Biochemist: The target is a Bro-N domain-containing protein from Bacteroidales: MENRGYITITGLENKDEQPIVSVKIENGNVWMTKHELARLFGVFVQTIDANVRSIFKSRLLYDGDVTTTEKQDKSIVTYYNLEAIIFLSFRINTYCTKLFREWVLNSLCEHKRLQEKKPEVLVVFNPGSNRTTISYN

The starting binder is a nanobody, numbered sequentially along its chain: ELQLVESGGGLVQAGGSLTVSCAASGFTISYNIMHWSRQAPGKERELVATIDLLGDTGYADTVKGRFTISRDNAKNTLYLQMNSLKPEDTAMYYCARQSSGGPLSYYWGQGTQVTVSG

Predicted starting complex, target first:
């Protein structure tokens, strides 16, 4: 699966540096496998499996809404979207999930701050079919 | 600076016990997946035991029931308790940090030699 975005946390290897959460959203979403989520959150894949199973059993999310599959050679790979990833980050309590949840909150606050301050400088009117695209990074 | 320093290796008789330890500096062990791996002469390095951020543990089938991984977060130190040692456990034992959050990478210590004589 191409152009599926990513979530990474770097800087965990150095106590003196701040960790950095990096998120690339592609086509309004991020798609990650269970193994990628296990690495992101610092847990075994079985922990991801158990939590995904619990979320679907409780009907808080439906697998048809937050998953997609892709056939890769002799296997089927399942990808979980950003909504499922955020849901998982609240069910699993590690330093990595805490950092991701903090990123989500800060991104909301940063988006609001840009709308109040920077968009006054960066807002471009296109008199045609105008759409303002917010750039990040 | 990031460092992993293994100690406690040595010569032990078959059936005996040994604890190896790994002192970490420059990072927090409880924020990282930690492993013990081993490499015997002429063989590939193999995973022996692992502990994740939740404290959940996993073991290779060849050591399950005999080896115990643990950590002391206050001392930032990882341990491997090895019981009922066999000659085939003879290897260089390495402490490793597996990256979380990003692309998979490992940082390895220099290792400590464990030799089990029969």

Structural biologist: All the structures and binding changes here are computed predictions, not experimental observations.

Biochemist: In the first trial, what is the binder edit Gly101Lys likely to do to binding?

Structural biologist: Likely diminish it greatly. Gly101, in the binder's CDR3 loop, makes backbone-to-backbone hydrogen bonds with target Ile9 and Arg39. With lysine there is no reliable bound structure. Glycine has no side chain, so I infer that it allows a close approach that a long residue hinders.

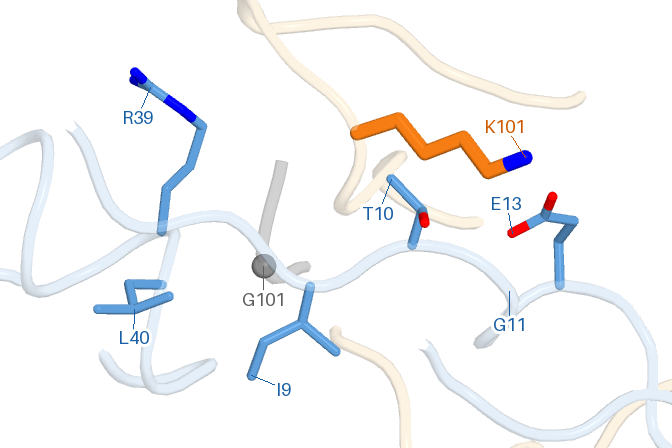
Gly101Lys is overlaid on the earlier pose, with the old residue gray, the new one orange and target residues, including Ile9 and Arg39, blue. The close-ups each come from a single predicted structure, whose polar contacts are dashed; the text follows the consensus of the predictions, so the two can differ.

Biochemist: Suppose Asp52Glu and Gly101Phe go in together. What happens to binding?

Structural biologist: Predicted binding decreases sharply. Binder Asp52, in CDR2, lies against target Val43 and Phe44 and hydrogen-bonds to the Phe44 backbone. The variant cannot be placed with confidence. Glutamate may overreach that bond, or phenylalanine may crowd CDR3, but the trial doesn't separate them.

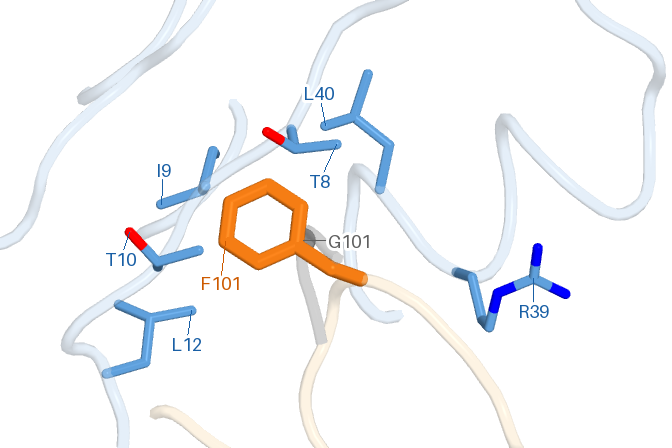
Gly101Phe is overlaid on the earlier pose near target Ile9, Leu12 and Arg39.

Biochemist: Does Ser100Asn disrupt the binder's association with the target?

Structural biologist: No, association is predicted to improve. Serine at this CDR3 position only grazes the target, whereas asparagine rests against target Leu12 and hydrogen-bonds to the backbone of Arg39. Its longer amide side chain seems to span a gap that serine cannot. Elsewhere, binder Asn32 gains a hydrogen bond to the target's Leu12 backbone, and binder Arg97 forms a salt bridge with target Glu13. This variant becomes the current lead.

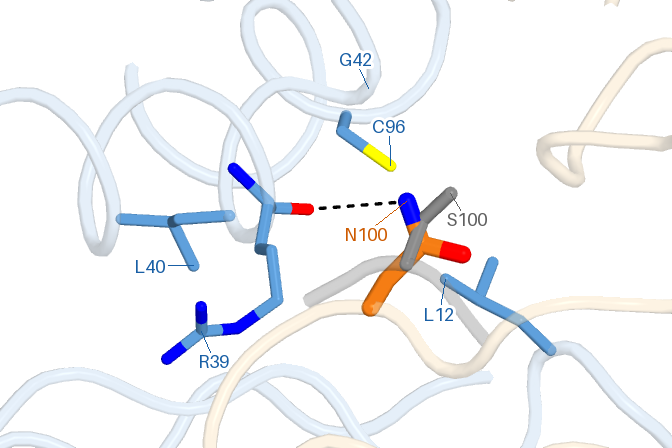
Ser100Asn is shown with target Leu12, Arg39 and Cys96.

Biochemist: Evaluate Leu53Tyr: better binder, worse binder, or equivalent?

Structural biologist: A far worse binder, by prediction. Leu53 in CDR2 nestles against target Gly42, Thr94 and Cys96, and its backbone hydrogen-bonds to that of Gly42. Tyrosine gives no dependable arrangement, perhaps because its long, rigid ring cannot fit while the backbones stay paired.

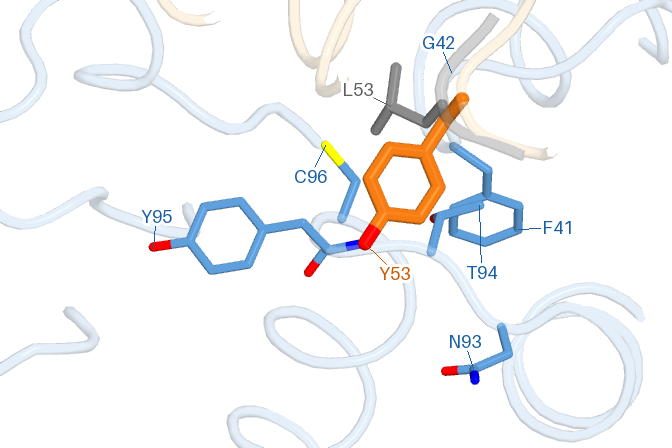
Leu53Tyr is shown with target Gly42, Thr94 and Cys96.

Biochemist: What is Tyr31Phe likely to do to binding?

Structural biologist: Likely little or nothing. Either ring at this CDR1 position leans on target Tyr95, suggesting that the hydroxyl is dispensable. Binder Asn100 picks up a hydrogen bond to the target's Leu40 backbone, without evident benefit. The current lead keeps tyrosine.

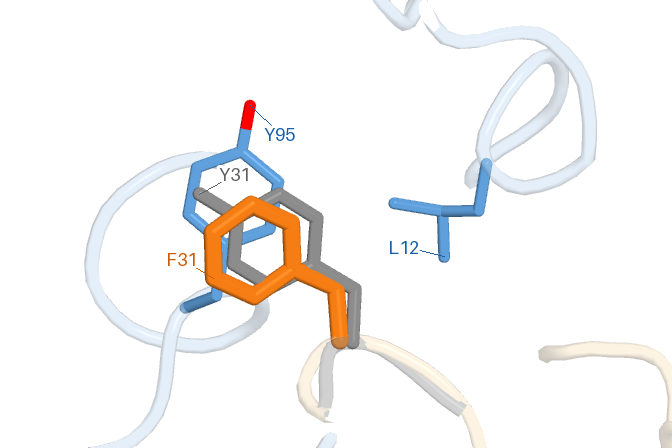
Tyr31Phe is shown beside target Leu12 and Tyr95.

Biochemist: If Leu53Pro is introduced, what happens to binding?

Structural biologist: It is predicted to fall steeply, and no credible complex emerges. Proline lacks a backbone amide hydrogen and constrains the loop, which could spoil the pairing with target Gly42. Since tyrosine also fares badly, the site seems to need both leucine's shape and its backbone geometry.

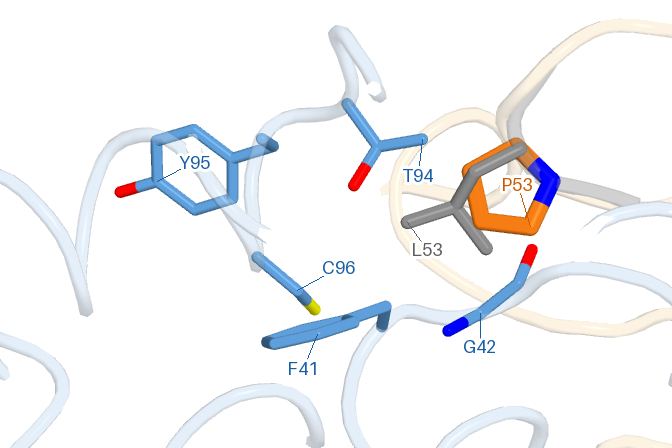
Leu53Pro is overlaid on the earlier pose near target Gly42, Thr94 and Cys96.

Biochemist: Does Asp52Tyr disrupt association with the target?

Structural biologist: Yes, the modelled association is severely disrupted. The compact aspartate fits against target Val43 and Phe44 while accepting a backbone hydrogen bond. A bulky ring probably cannot do both, although the variant has no trustworthy placement to inspect.

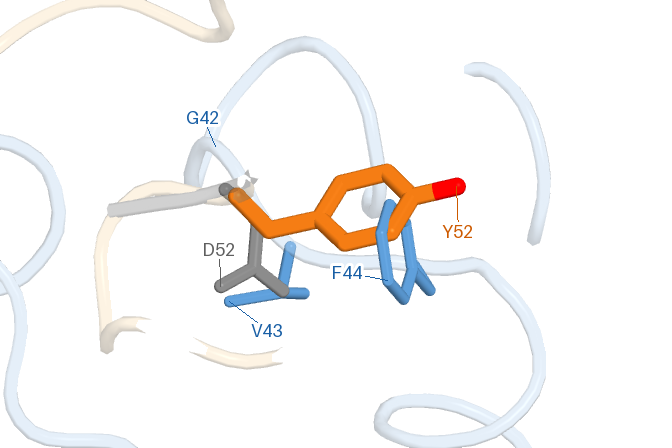
Asp52Tyr is overlaid on the earlier pose near target Gly42, Val43 and Phe44.

Biochemist: How does Tyr31Ala compare: better, worse, or equivalent?

Structural biologist: It is expected to be a worse binder. Alanine still touches target Tyr95, but a methyl group offers much less surface than a ring. With phenylalanine tolerated, I infer that aromatic bulk is what matters at binder position 31.

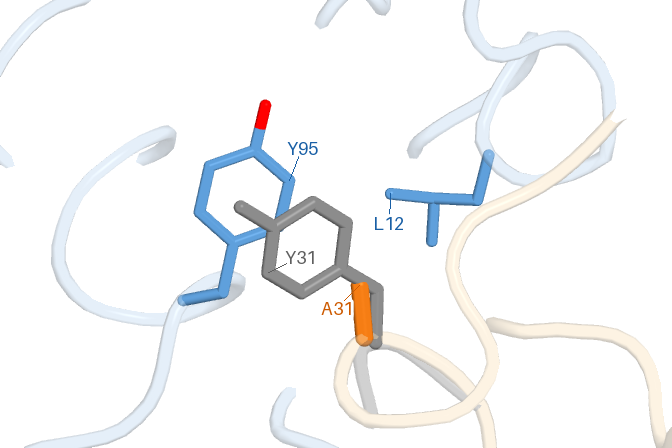
Tyr31Ala is shown beside target Leu12 and Tyr95.

Biochemist: What is Leu104Trp likely to do to binding?

Structural biologist: Likely diminish it a great deal. Leu104 in CDR3 lies against target Arg39, whose side chain has a nonpolar stretch suited to leucine. Tryptophan keeps no consistent contact with the target, and the salt bridge from binder Arg97 to target Glu13 disappears. The large ring may displace the loop.

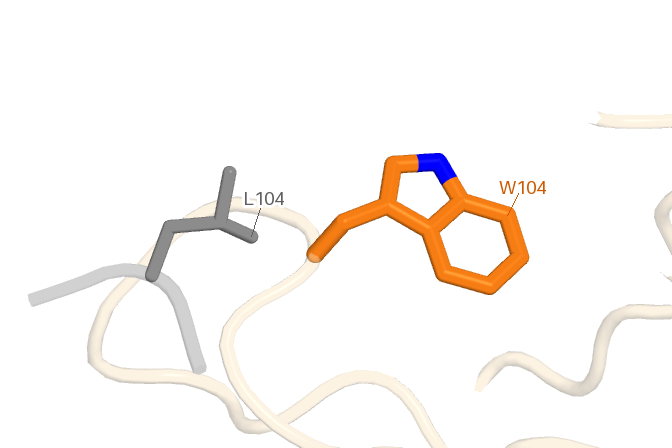
Leu104Trp is shown with the old binder overlaid on the new pose and no target residue near enough to draw.

Biochemist: Suppose Tyr31Gly is combined with Asp52Asn. What happens to binding?

Structural biologist: Computed binding decreases heavily. Binder Gly31 loses target Tyr95 and only brushes Leu12. Binder Asn52 still meets target Val43 and Phe44 but lacks the backbone hydrogen bond, and binder Asn32 loses its bond to target Leu12. The alanine result suggests that removing the ring costs something, but I can't apportion the loss between these edits.

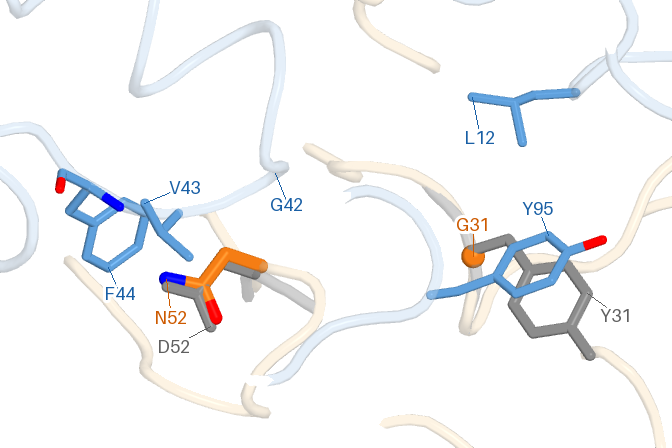
Tyr31Gly and Asp52Asn are shown with target Leu12, Val43, Phe44 and Tyr95.

Biochemist: Do Thr28Trp and Asn100Lys together disrupt association?

Structural biologist: Yes, a major disruption is predicted. In CDR1, Trp28 rests on target Lys15, which threonine hardly reaches. Binder Lys100 contacts target Leu12 and Cys96 but gives up asparagine's hydrogen bond to the Arg39 backbone. Binder Asn32 also loses its bond to target Leu12, and binder Arg97 its packing against target Glu13. The added contacts apparently don't repay those losses, though either edit could be responsible.

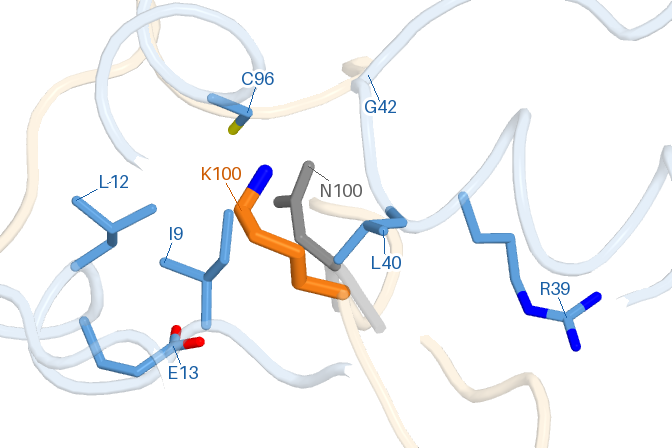
Asn100Lys is shown with target Leu12, Glu13, Arg39 and Cys96.

Biochemist: Evaluate Asn32Phe: better binder, worse binder, or equivalent?

Structural biologist: A better binder, according to the prediction. This CDR1 residue trades its hydrogen bond to the target's Leu12 backbone for a ring lying across Leu12 and Glu13. Binder Arg97 exchanges its salt bridge with target Glu13 for a hydrogen bond to that residue's backbone, while binder Leu2 and Phe27 lose their contact with it. Covering nonpolar surface plausibly outweighs what is lost. Asn32Phe joins Ser100Asn in the current lead.

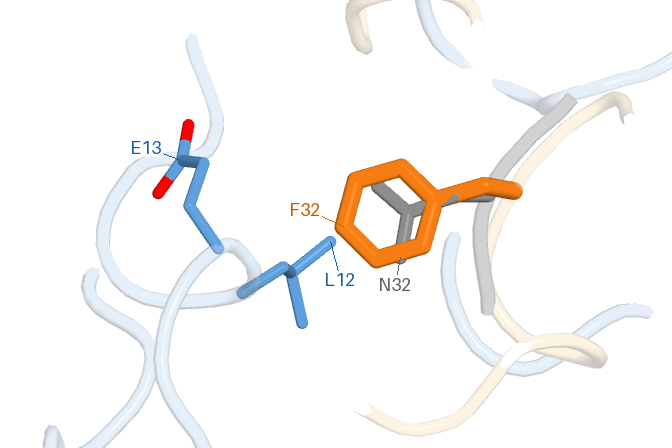
Asn32Phe is shown beside target Leu12 and Glu13.

Biochemist: What is Leu104Pro likely to do to binding?

Structural biologist: Likely nothing much. Proline sits against target Arg39, as leucine does. Set beside the tryptophan result, that suggests a modest nonpolar residue is enough here. The current lead retains leucine.

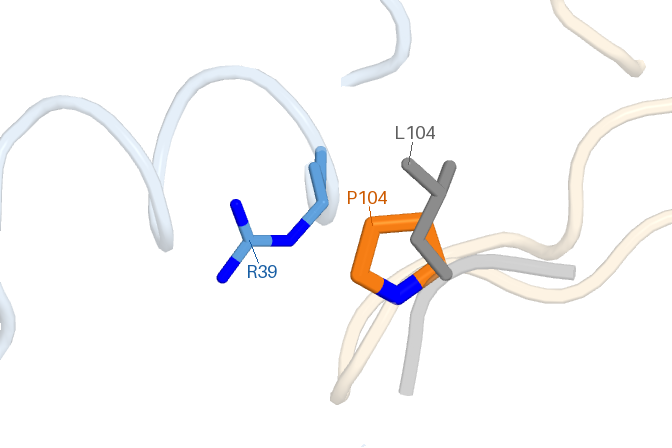
Leu104Pro is shown beside target Arg39.

Biochemist: If Gly102Leu and Pro103Ser are both introduced, what happens to binding?

Structural biologist: Predicted binding increases. In CDR3, Leu102 keeps glycine's backbone hydrogen bond to target Arg39 and reaches Tyr6 and Thr8 on a target strand. Binder Ser103 loses proline's backbone bond to Arg39 and only skims it.

Elsewhere, binder Phe27 regains target Glu13, binder Ile33 meets target Val43, and binder Asn100 hydrogen-bonds to the target's Ile9 backbone. Binder Leu53 loses target Cys96, and binder Gly101 no longer pairs with the backbone of target Arg39, though it still hydrogen-bonds to that residue. The new leucine packing may help, as may freeing the loop from proline, but neither edit is tested alone. Both enter the current lead.

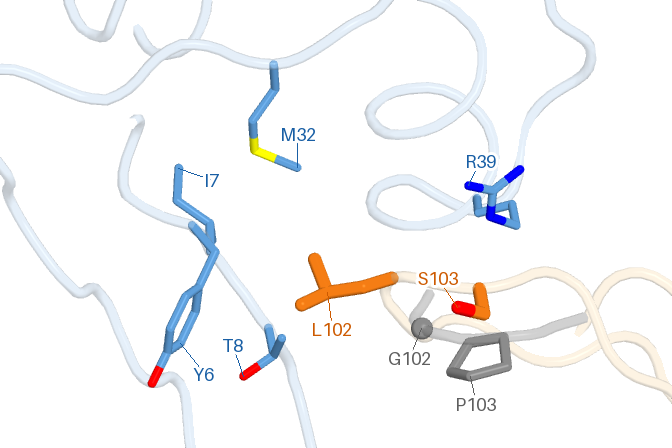
Gly102Leu and Pro103Ser are shown with target Tyr6, Thr8 and Arg39.

Biochemist: Does Ser103Trp disrupt association?

Structural biologist: No, modelled association is essentially unaffected. Like serine, tryptophan makes only glancing contact with target Arg39, so its bulk seems to go unused. Binder Leu53 recovers its contact with target Cys96 to no clear advantage, and the current lead keeps serine.

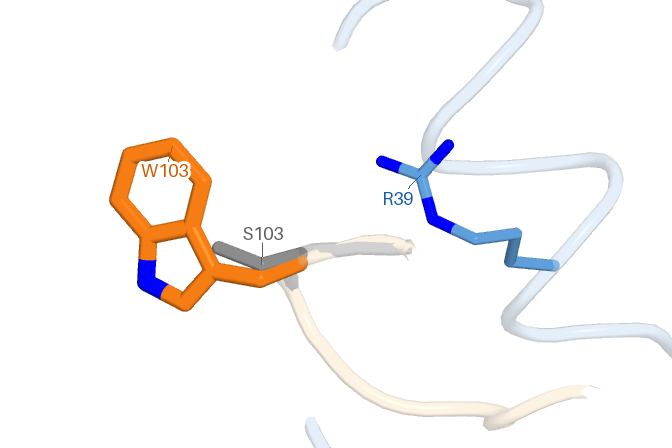
Ser103Trp is shown beside target Arg39.

Biochemist: Evaluate Gly101Tyr with Ser103Trp: better, worse, or equivalent?

Structural biologist: Worse in predicted binding. Binder Tyr101 keeps the backbone hydrogen bond to target Arg39 and adds a bond to target Glu13, while binder Trp103 stays at the margin. Because Ser103Trp alone changes little, the tyrosine is the probable cause. Its new bond may not make up for losing glycine's small size and flexibility. Neither edit is kept.

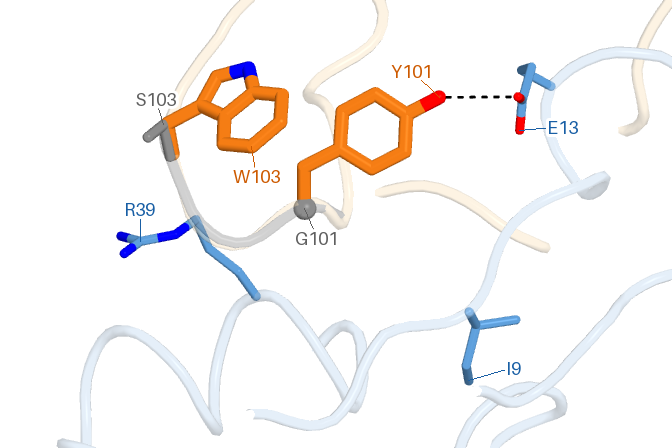
Gly101Tyr and Ser103Trp are shown with target Ile9, Glu13 and Arg39.

Biochemist: Which design comes out best overall?

Structural biologist: The one carrying Asn32Phe, Ser100Asn, Gly102Leu and Pro103Ser. It is predicted to bind far better than the starting design, with a confidently modelled interface. Its sequence is: ELQLVESGGGLVQAGGSLTVSCAASGFTISYFIMHWSRQAPGKERELVATIDLLGDTGYADTVKGRFTISRDNAKNTLYLQMNSLKPEDTAMYYCARQSNGLSLSYYWGQGTQVTVSG

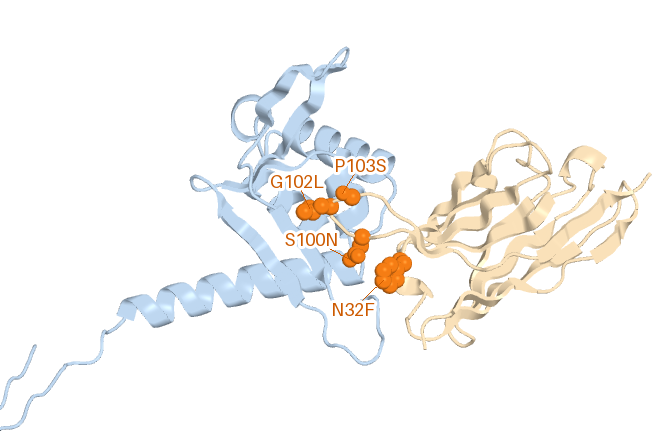
The whole final complex shows the target in pale blue and the binder in pale orange, with side chains that differ from the start as orange spheres.

Biochemist: So what does this target want from a binder?

Structural biologist: The predictions favor hydrogen bonds to its backbone, surrounded by well-fitted packing. In CDR2, that means the short Asp52 and the aliphatic Leu53 against target Gly42 to Phe44 and Thr94. Binder Thr50, Leu54 and Asp56 also touch that patch, but no trial tests them. In CDR1, aromatic rings are favored at position 31, against target Tyr95, and at position 32, against target Leu12 and Glu13.

In CDR3, the preferred pattern is asparagine at 100 to reach the target backbone, glycine at 101, and leucine or proline at 104 against target Arg39. Leucine at 102, introduced alongside serine at 103, extends the interface to target Tyr6 and Thr8, and binder position 103 also tolerates tryptophan.

The predictions argue against large side chains at binder position 101, tyrosine at 52 or 53, proline at 53, tryptophan at 104, and removing the ring at 31. Extra bulk seems to pay only where it reaches new target surface while leaving the close-fitting parts of CDR2 and CDR3 seated.